# Design review: a minibinder for a DUF1997 domain-containing protein

## The starting design and how it sits

The starting design is a 65-residue, three-helix minibinder against a DUF1997 domain-containing protein from Lactobacillales.

Target sequence: MDYFQARISRETACFFEMLKNKYEIESNSNFTQAAVISRAVEEVSAINDWEKIINDTTTVKIKTDVEITDKDLRIRVQISPQIKISIENYKYFFPQFVGTRSVTLGVTLHHIFKGALLIRENPSLVNPVVDDIDDIFANGEAKMLDLIAPINREIFKNIFSEMKNDVKNKQKVLK

Starting binder: QELSFEQIFEALRRSGVDQEMARMLAAYLTIARAFGRAKSPEKKEKYLAALREMREEIAEALRRQ

Co-folded model of the target and the binder:
């Protein structure tokens, strides 16, 4: 298994230490770097309002007495493929709210750690798991139609339906 | 009931959508939701630009398959 590596800011390192402390108290056990990262990624999986977290400038007070040193600014851990995939998913997703073309793994971890800290103060950010793919596409189509000029709505429906069918058919006819 | 980005990704994966496509579709649907809710013209323009770019990326990925 290859090492997951990232360079993080001092603020991100503070968020990490705050999470580590909370997780160790809750579990009454020590947490490795990998365990802290993995649990944070799992905890944020149900967050549905990332814009509020990414763009909220006032919400996490740093409360740690741990001195952050230069070696604390490097992450080098082994994590599961599933956790690595989730981090890569967020790295693709977060730029859409930040207004940049891309973000680093360090910035990705920053938002994940901030989210994990914020949901402890506001559990309403987390929703139960529901739904299947047809509902997801139907909800997406309905919301986009409100934004499409009326004269273009039939064209959009046709394009969206073709995209949905191509994706589903290619995935169903795999072998 | 409103699914998170990761919940959409996992639902797409359970339905057999490959990882790269599931990531793009989950992001697209989540940003489309944010675009519909945005009140400021600046946020609407930002999200619309993101949706246009993601649609082109999705279309390109479909052509490669």
């Amino acid at each position: 298994m290859d090492y997951f590596q990232a360079r993080i800011s001092r603020e991100t390192a503070c968020f990490f230490e705050m999470l580590k402390n909370k997780y160790e108290i809750e579990s009454n056990s020590n947490f490795t770097q990998a365990a802290v990262i993995s649990r944070a990624v799992e905890e944020v999986s149900a967050i549905n309002d990332w814009e509020k977290i990414i763009n909220d400038t006032t919400t996490v007070k740093i409360k740690t007495d741990v001195e952050i040193t230069d070696k604390d600014l490097r992450i080098r851990v082994q994590i599961s493929p599933q956790i690595k995939i989730s981090i890569e998913n967020y790295k693709y997703f977060f730029p859409q709210f930040v207004g940049t073309r891309s973000v680093t793994l360090g910035v990705t971890l920053h938002h994940i750690f901030k989210g994990a800290l914020l949901i402890r103060e506001n559990p309403s950010l987390v929703n139960p798991v529901v739904d299947d793919i047809d509902d997801i596409f139907a909800n997406g189509e309905a919301k986009m139609l409100d934004l499409i000029a009326p004269i273009n709505r039939e064209i959009f429906k046709n394009i969206f339906s073709e995209m949905k069918n191509d994706v589903k058919n290619k995935q169903k006819v795999l072998k | 009931q409103e699914l998170s980005f990761e919940q959409i990704f996992e639902a797409l994966r359970r339905s057999g959508v490959d990882q790269e496509m599931a990531r793009m579709l989950a992001a697209y649907l989540t940003i489309a939701r944010a675009f519909g809710r945005a009140k400021s013209p600046e946020k609407k323009e930002k999200y619309l630009a993101a949706l246009r770019e993601m649609r082109e990326e999705i279309a390109e990925a479909l052509r490669r398959q």

All structures and binding outcomes here are computed, not measured.

The binder gathers around a helical stretch of the target running from Ile85 to Phe97. Its first helix lays Phe5 and Phe9 against this stretch, and its second adds Arg23, Ala27 and Ile31. Its third reaches target Tyr92 with Glu57 and target Glu51 with Lys43 and Tyr47. Each variant is made from and compared with the baseline, the best design at that point.

## Around target Tyr92 and Glu51

The first variant changes glutamate 57 to valine and isoleucine 58 to lysine, and scoring suggests far poorer binding. Binder Glu57 hydrogen-bonds to target Tyr92, and binder Ile58 rests against target Met163. Neither replacement keeps a contact, and the binder moves, gaining hydrogen bonds near its N-terminus but losing the one from its Tyr47 to target Glu51. Either substitution could be responsible, and both are dropped.

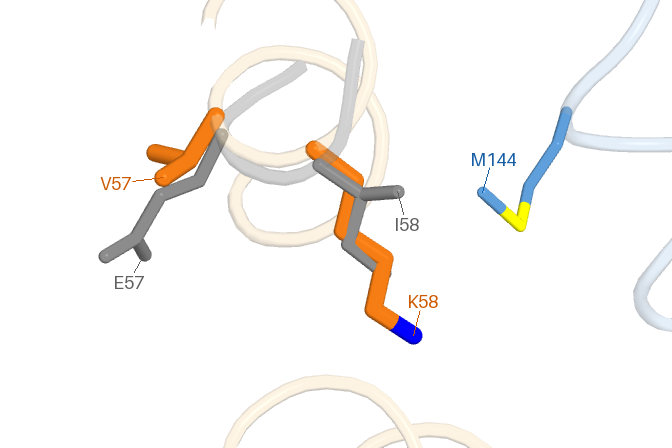
Isoleucine 58 to lysine and glutamate 57 to valine near target Met144, with the old binder laid onto the new pose, old side chains gray, new ones orange and target residues blue. Here and below, any dashes link polar atoms that lie close in one sampled model; the text counts only contacts that most of the models share.

If phenylalanine 5 goes to valine, valine 17 to threonine and arginine 23 to histidine, the binder is expected to bind far worse. In the baseline, Phe5 lies against target Asn89, Tyr90 and Phe93, Val17 meets target Val167, and Arg23 makes a salt bridge to target Glu88 and a hydrogen bond to Asn89. The variant cannot be placed reliably. Losing an aromatic ring and a long cation together is a plausible cause, and the baseline stands.

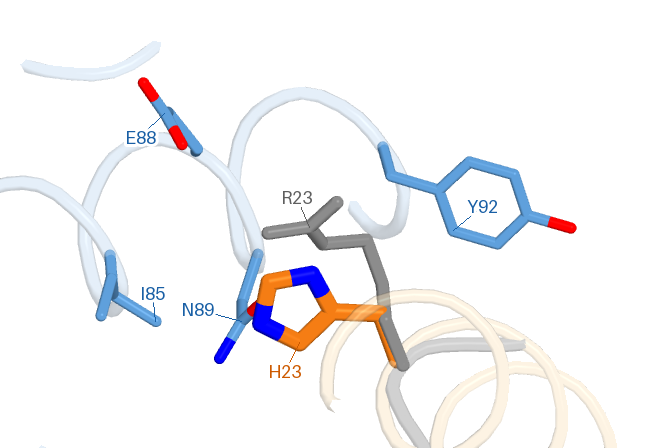
Arginine 23 to histidine, with the variant laid onto the earlier pose beside target Ile85, Glu88, Asn89 and Tyr92.

For methionine 21 to leucine with tyrosine 47 to valine, the predicted effect is strongly unfavorable. Binder position 21 stays off the target either way. Tyr47, however, offers its ring to target Phe97 and its hydroxyl to target Glu51, and valine makes neither contact. That makes position 47 the likelier cause. Neither substitution is kept.

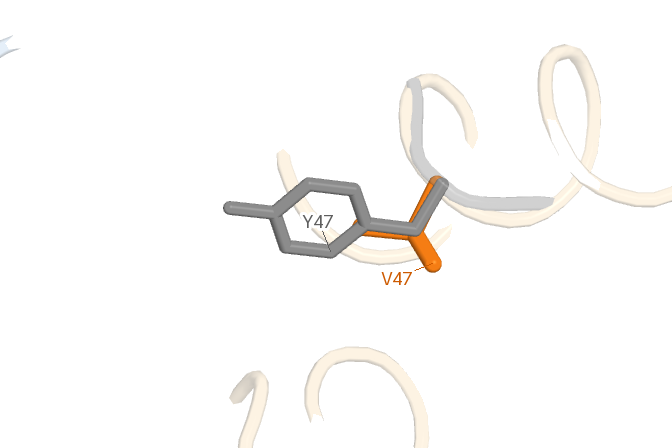
Tyrosine 47 to valine, with the old binder laid onto the new pose and no target residue near enough to draw.

## Target Leu147, Ile136 and the interface rim

Scoring aspartate 18 to glutamate with phenylalanine 35 to methionine suggests poorer binding. Binder position 18 has no lasting contact in either form, while methionine gives up the contact Phe35 makes with target Leu147. That loss may contribute, but it is not isolated here. The pair is discarded.

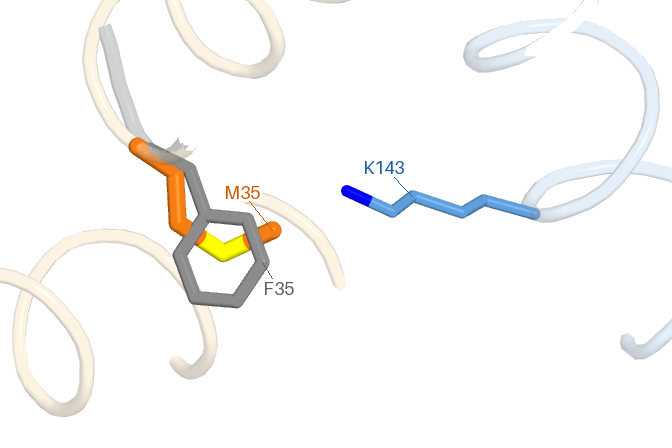
Phenylalanine 35 to methionine near target Lys143, with the old binder laid onto the new pose.

With isoleucine 8 to methionine and arginine 33 to glutamine, the binder is predicted to bind worse. Binder Ile8 sits against target Ile136, which methionine only grazes. Arg33 brushes target Asn48 and Lys143, and glutamine brushes only Asn48. A looser hydrophobic fit may outweigh a new salt bridge from binder Arg37 to target Asp49. The baseline is unchanged.

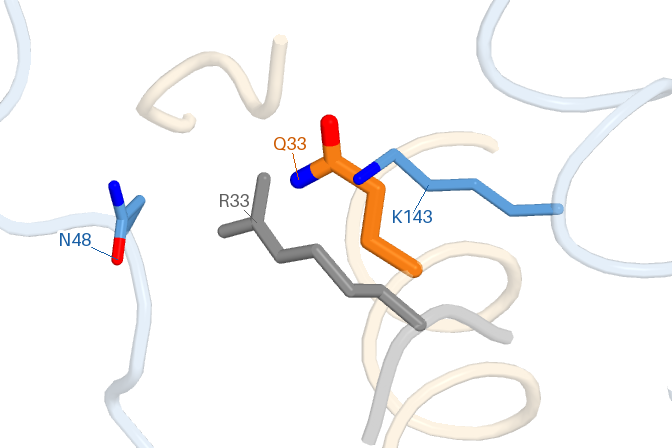
Arginine 33 to glutamine beside target Asn48 and Lys143.

Alanine 59 to glutamate is computed to be about neutral. Neither side chain holds a contact with the target, which probably explains why the added charge is tolerated. It is not adopted.

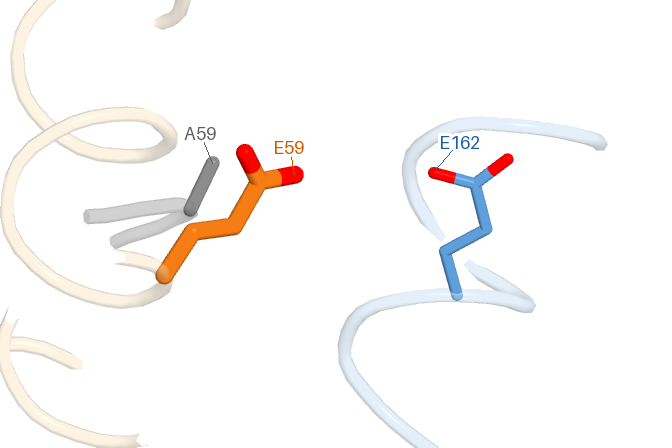
Alanine 59 to glutamate near target Glu162.

Scoring aspartate 18 to leucine, phenylalanine 35 to leucine and leucine 62 to methionine suggests roughly unchanged binding. Binder position 18 remains free, and position 35 again loses target Leu147. Met62 settles against target Phe156, whereas Leu62 only skims Met163 and Asp166, and binder Leu29 picks up target Phe137 and Phe160. Either these gains offset the loss or Phe35 matters little. The baseline stays.

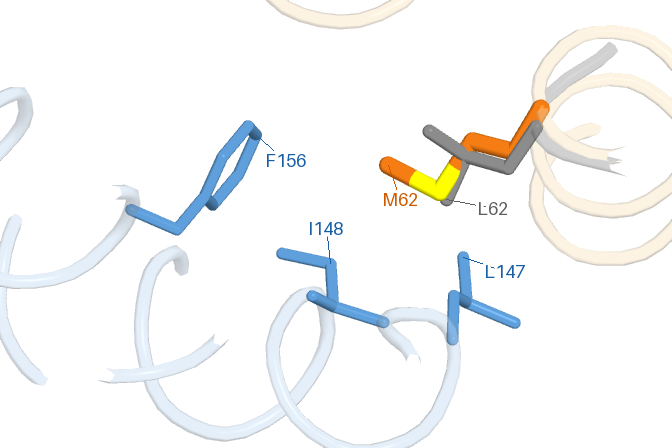
Leucine 62 to methionine near target Leu147, Ile148 and Phe156, with the old binder laid onto the new pose.

If glutamate 6 is changed to leucine, the binder is expected to bind worse. Leucine keeps the contacts with target Ser45 and Tyr90 but cannot hydrogen-bond to target Ser86. This rim, lined with hydroxyl groups, appears to prefer a polar partner, and Glu6 is retained.

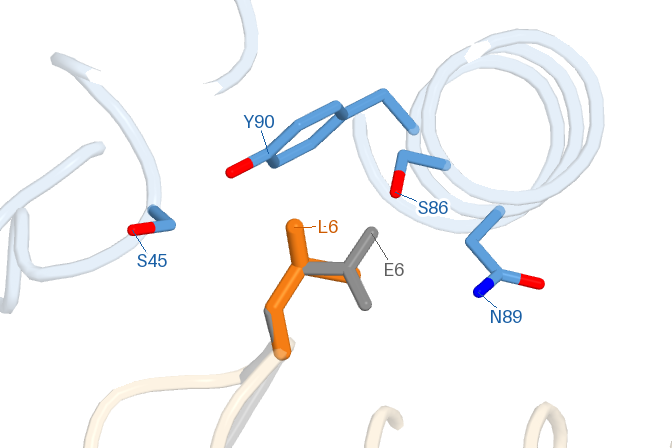
Glutamate 6 to leucine among target Ser45, Ser86, Asn89 and Tyr90, with the old binder laid onto the new pose.

The predicted effect of glutamine 19 to valine, leucine 29 to glutamine and alanine 50 to leucine is unfavorable. Binder Val19 loses target Ile85, and Gln29 trades a firm contact with target Ile136 for glancing ones. Leu50 meets target Gln96 just as alanine does. An amide in the largely nonpolar surroundings of position 29 may be costly, though the three effects cannot be separated. None is kept.

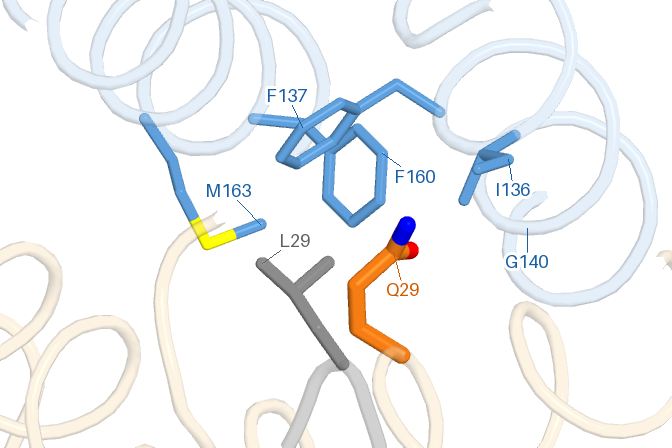
Leucine 29 to glutamine among target Ile136, Phe137, Gly140, Phe160 and Met163.

## From the target's Gly99 loop to Lys143

Scoring serine 15 to alanine, lysine 46 to arginine and glutamate 53 to arginine suggests better binding. Binder Arg46 keeps lysine's hydrogen bond to the backbone of target Phe97 and its contact with Gly99, and adds Val98. Arg53 lightly reaches target Gln96, Gly99 and Thr100, where glutamate makes no contact, while Ala15 gives up a faint touch on target Ile133. The binder also resettles: its Leu3 and Leu29 leave target Ile136, Leu3 finds Val167, and Leu12 finds Met163. Broader coverage of the loop may help, but the credit belongs to the set, which becomes the baseline.

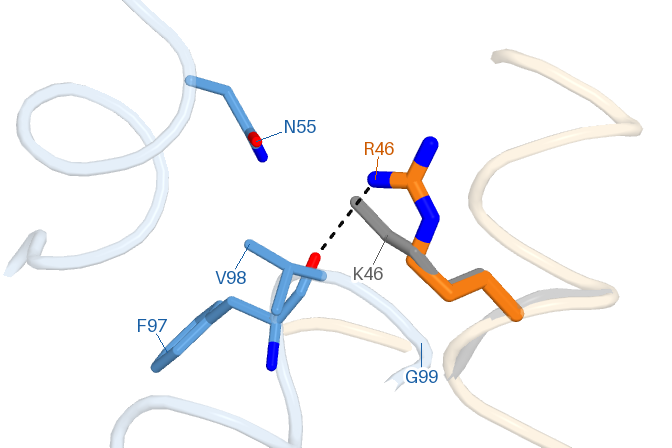
Lysine 46 to arginine near target Asn55, Phe97, Val98 and Gly99, with the old binder laid onto the new pose.

With phenylalanine 9 to lysine and alanine 59 to glutamine, the binder is predicted to bind worse. Lys9 keeps target Asn89 but loses Ile85. Binder position 59 now lies against target Leu147, and glutamine adds a hydrogen bond to that residue's backbone. Replacing a ring with a charge beside Ile85 therefore seems the likelier cost. Both are dropped.

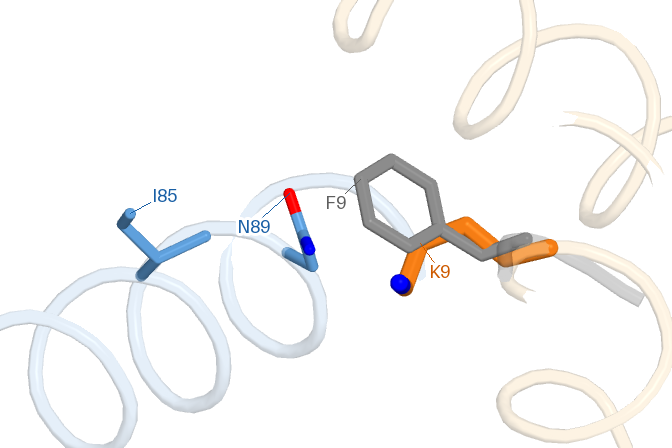
Phenylalanine 9 to lysine beside target Ile85 and Asn89.

Arginine 14 to leucine, glutamine 19 to asparagine and alanine 27 to valine are together computed to be strongly unfavorable. Binder Leu14 removes a like-charge pairing with target Lys170 and contacts Lys170 and Leu174, while the shorter Asn19 scarcely reaches target Ile85. Val27 meets target Phe93 as well as Tyr92. The contacts do not readily explain so large a decline, though the branched valine may crowd those rings. The baseline holds.

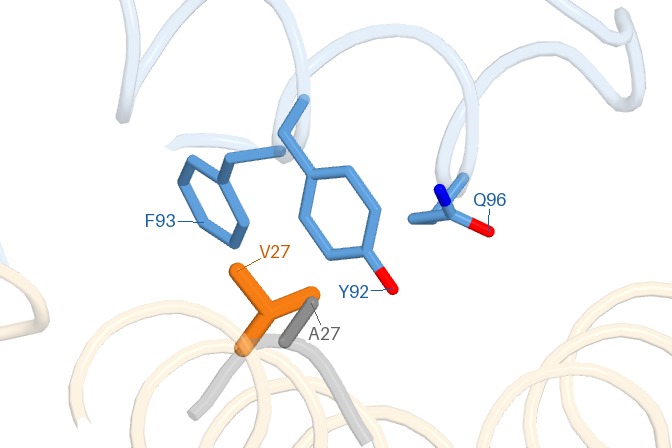
Alanine 27 to valine beside target Tyr92, Phe93 and Gln96.

Scoring alanine 32 to serine with glycine 36 to glutamate suggests better binding. Neither original binder residue contacts the target. Ser32 now grazes target Lys143, and Glu36 forms a salt bridge with it. Charge pairing may help, as may replacing a flexible glycine within a helix. Both substitutions enter the baseline.

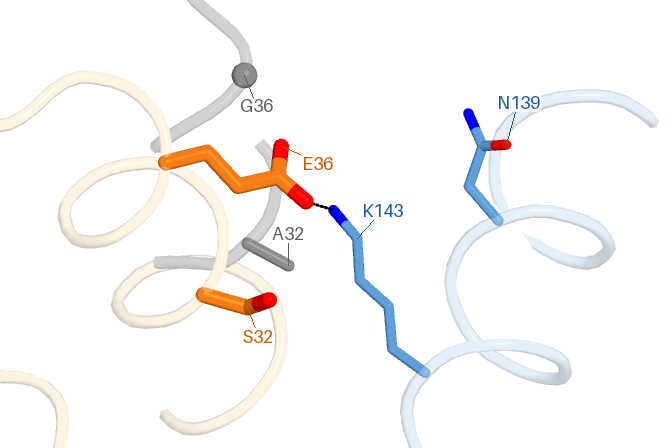
Alanine 32 to serine and glycine 36 to glutamate near target Asn139 and Lys143.

## The target's aromatic face, Tyr92 to Phe97

If methionine 24 becomes phenylalanine, the binder is expected to bind about equally well. Both side chains lie against target Tyr92, and the ring finds no additional partner. Met24 stays.

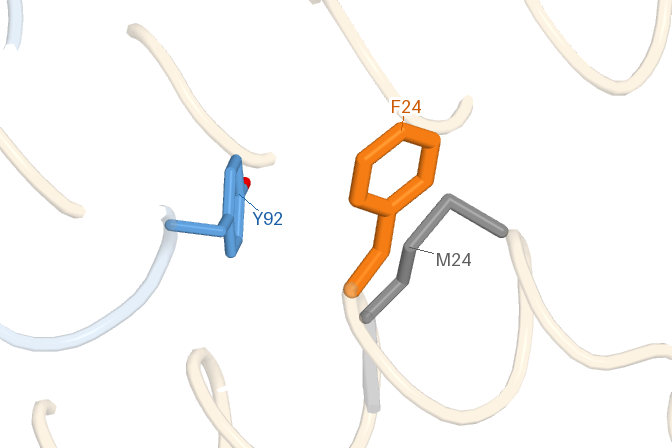
Methionine 24 to phenylalanine beside target Tyr92.

The predicted effect of alanine 34 to valine is favorable. Alanine only just reaches target Glu51 and Phe97, whereas valine sits firmly against both, probably filling a small gap. Elsewhere, binder Glu6 exchanges its hydrogen bond to target Ser86 for a simple contact, so that bond seems dispensable. Val34 joins the baseline.

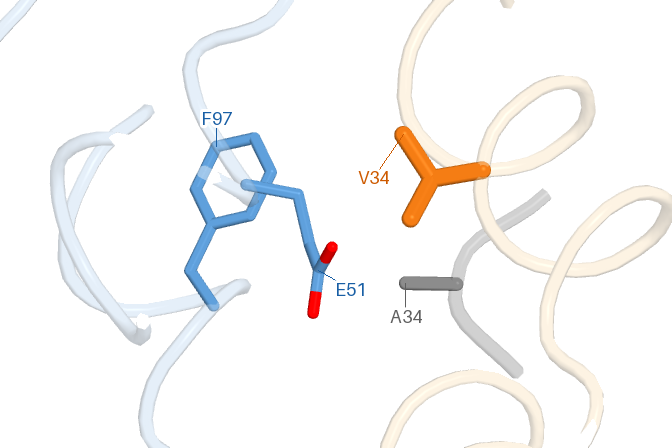
Alanine 34 to valine beside target Glu51 and Phe97.

Scoring alanine 27 to asparagine with glutamate 36 to proline suggests far poorer binding. Binder Asn27 extends to target Phe93, while binder Met24 loses Tyr92 and Ile31 loses Phe93, which is consistent with crowding. Glu36 only brushes target Asn139 and Lys143 in this baseline. Proline loses even that and may distort the binder's helix. Neither is kept.

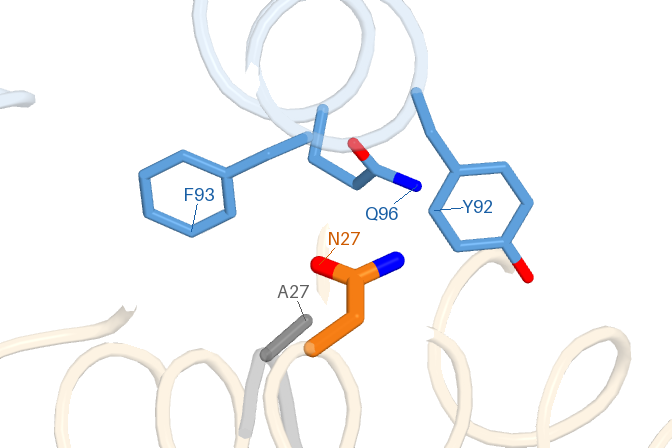
Alanine 27 to asparagine beside target Tyr92, Phe93 and Gln96.

With phenylalanine 5 to lysine, alanine 27 to arginine and tyrosine 28 to asparagine, the binder is predicted to bind far worse. No dependable placement emerges. In the baseline, binder Phe5 and Ala27 face the target's aromatic rings, and Tyr28 covers target Lys143 and Met144. Two long cations probably suit that aromatic face poorly, but no single substitution can be blamed. All are set aside.

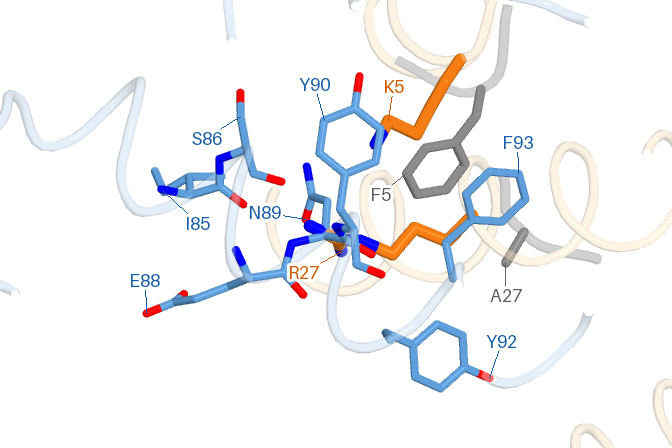
Alanine 27 to arginine and phenylalanine 5 to lysine, with the variant laid onto the earlier pose near target Ile85, Ser86, Glu88, Asn89, Tyr90, Tyr92 and Phe93.

Tyrosine 47 to tryptophan is computed to be strongly unfavorable. Tryptophan still contacts target Glu51 and Phe97, but tyrosine's hydrogen bonds to Glu51 and Asn55 disappear. Binder Val34 also loses both its partners, and Arg46 loses target Val98. Taken with the valine variant, this suggests the site needs both tyrosine's size and its hydroxyl. Tyr47 is retained.

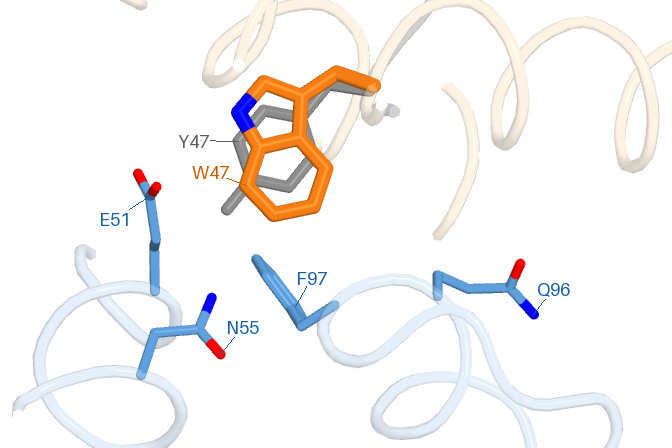
Tyrosine 47 to tryptophan among target Glu51, Asn55, Gln96 and Phe97.

## The resulting design

The best design overall carries serine 15 to alanine, alanine 32 to serine, alanine 34 to valine, glycine 36 to glutamate, lysine 46 to arginine and glutamate 53 to arginine. It is predicted to bind far better than the starting design, with a confidently modelled interface.

Final binder: QELSFEQIFEALRRAGVDQEMARMLAAYLTISRVFERAKSPEKKERYLAALRRMREEIAEALRRQ

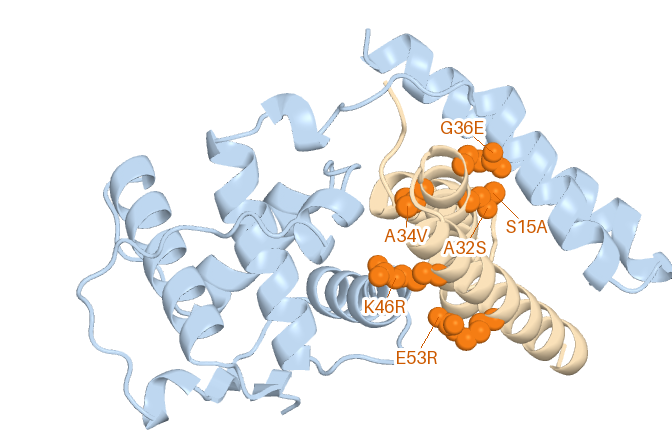
The whole final complex, with the target pale blue, the binder pale orange and side chains that differ from the start as orange spheres.

## What this target wants from a binder

The predictions favor close hydrophobic coverage of the target's Ile85 to Phe97 stretch, supplied by binder Phe5, Phe9, Ile31 and a small Ala27. The clearest evidence comes from single substitutions: valine at binder position 34 against target Glu51 and Phe97, tyrosine at 47 for hydrogen bonds to Glu51 and Asn55, and glutamate rather than leucine at 6. Position 24 accepts methionine or phenylalanine.

Around this core, the predictions favor designs with binder Arg23 paired with target Glu88, Glu57 bonded to Tyr92, Arg46 along the Gly99 loop and a nonpolar Leu29. Ser32 and Glu36 are favored as a pair, although the salt bridge to target Lys143 does not persist. These preferences all come from combined substitutions and are less certain.

The predictions argue against shrinking or enlarging Tyr47. With the same caution about combined changes, they also disfavor larger side chains at binder position 27, valine or lysine at 5, lysine at 9 and proline at 36.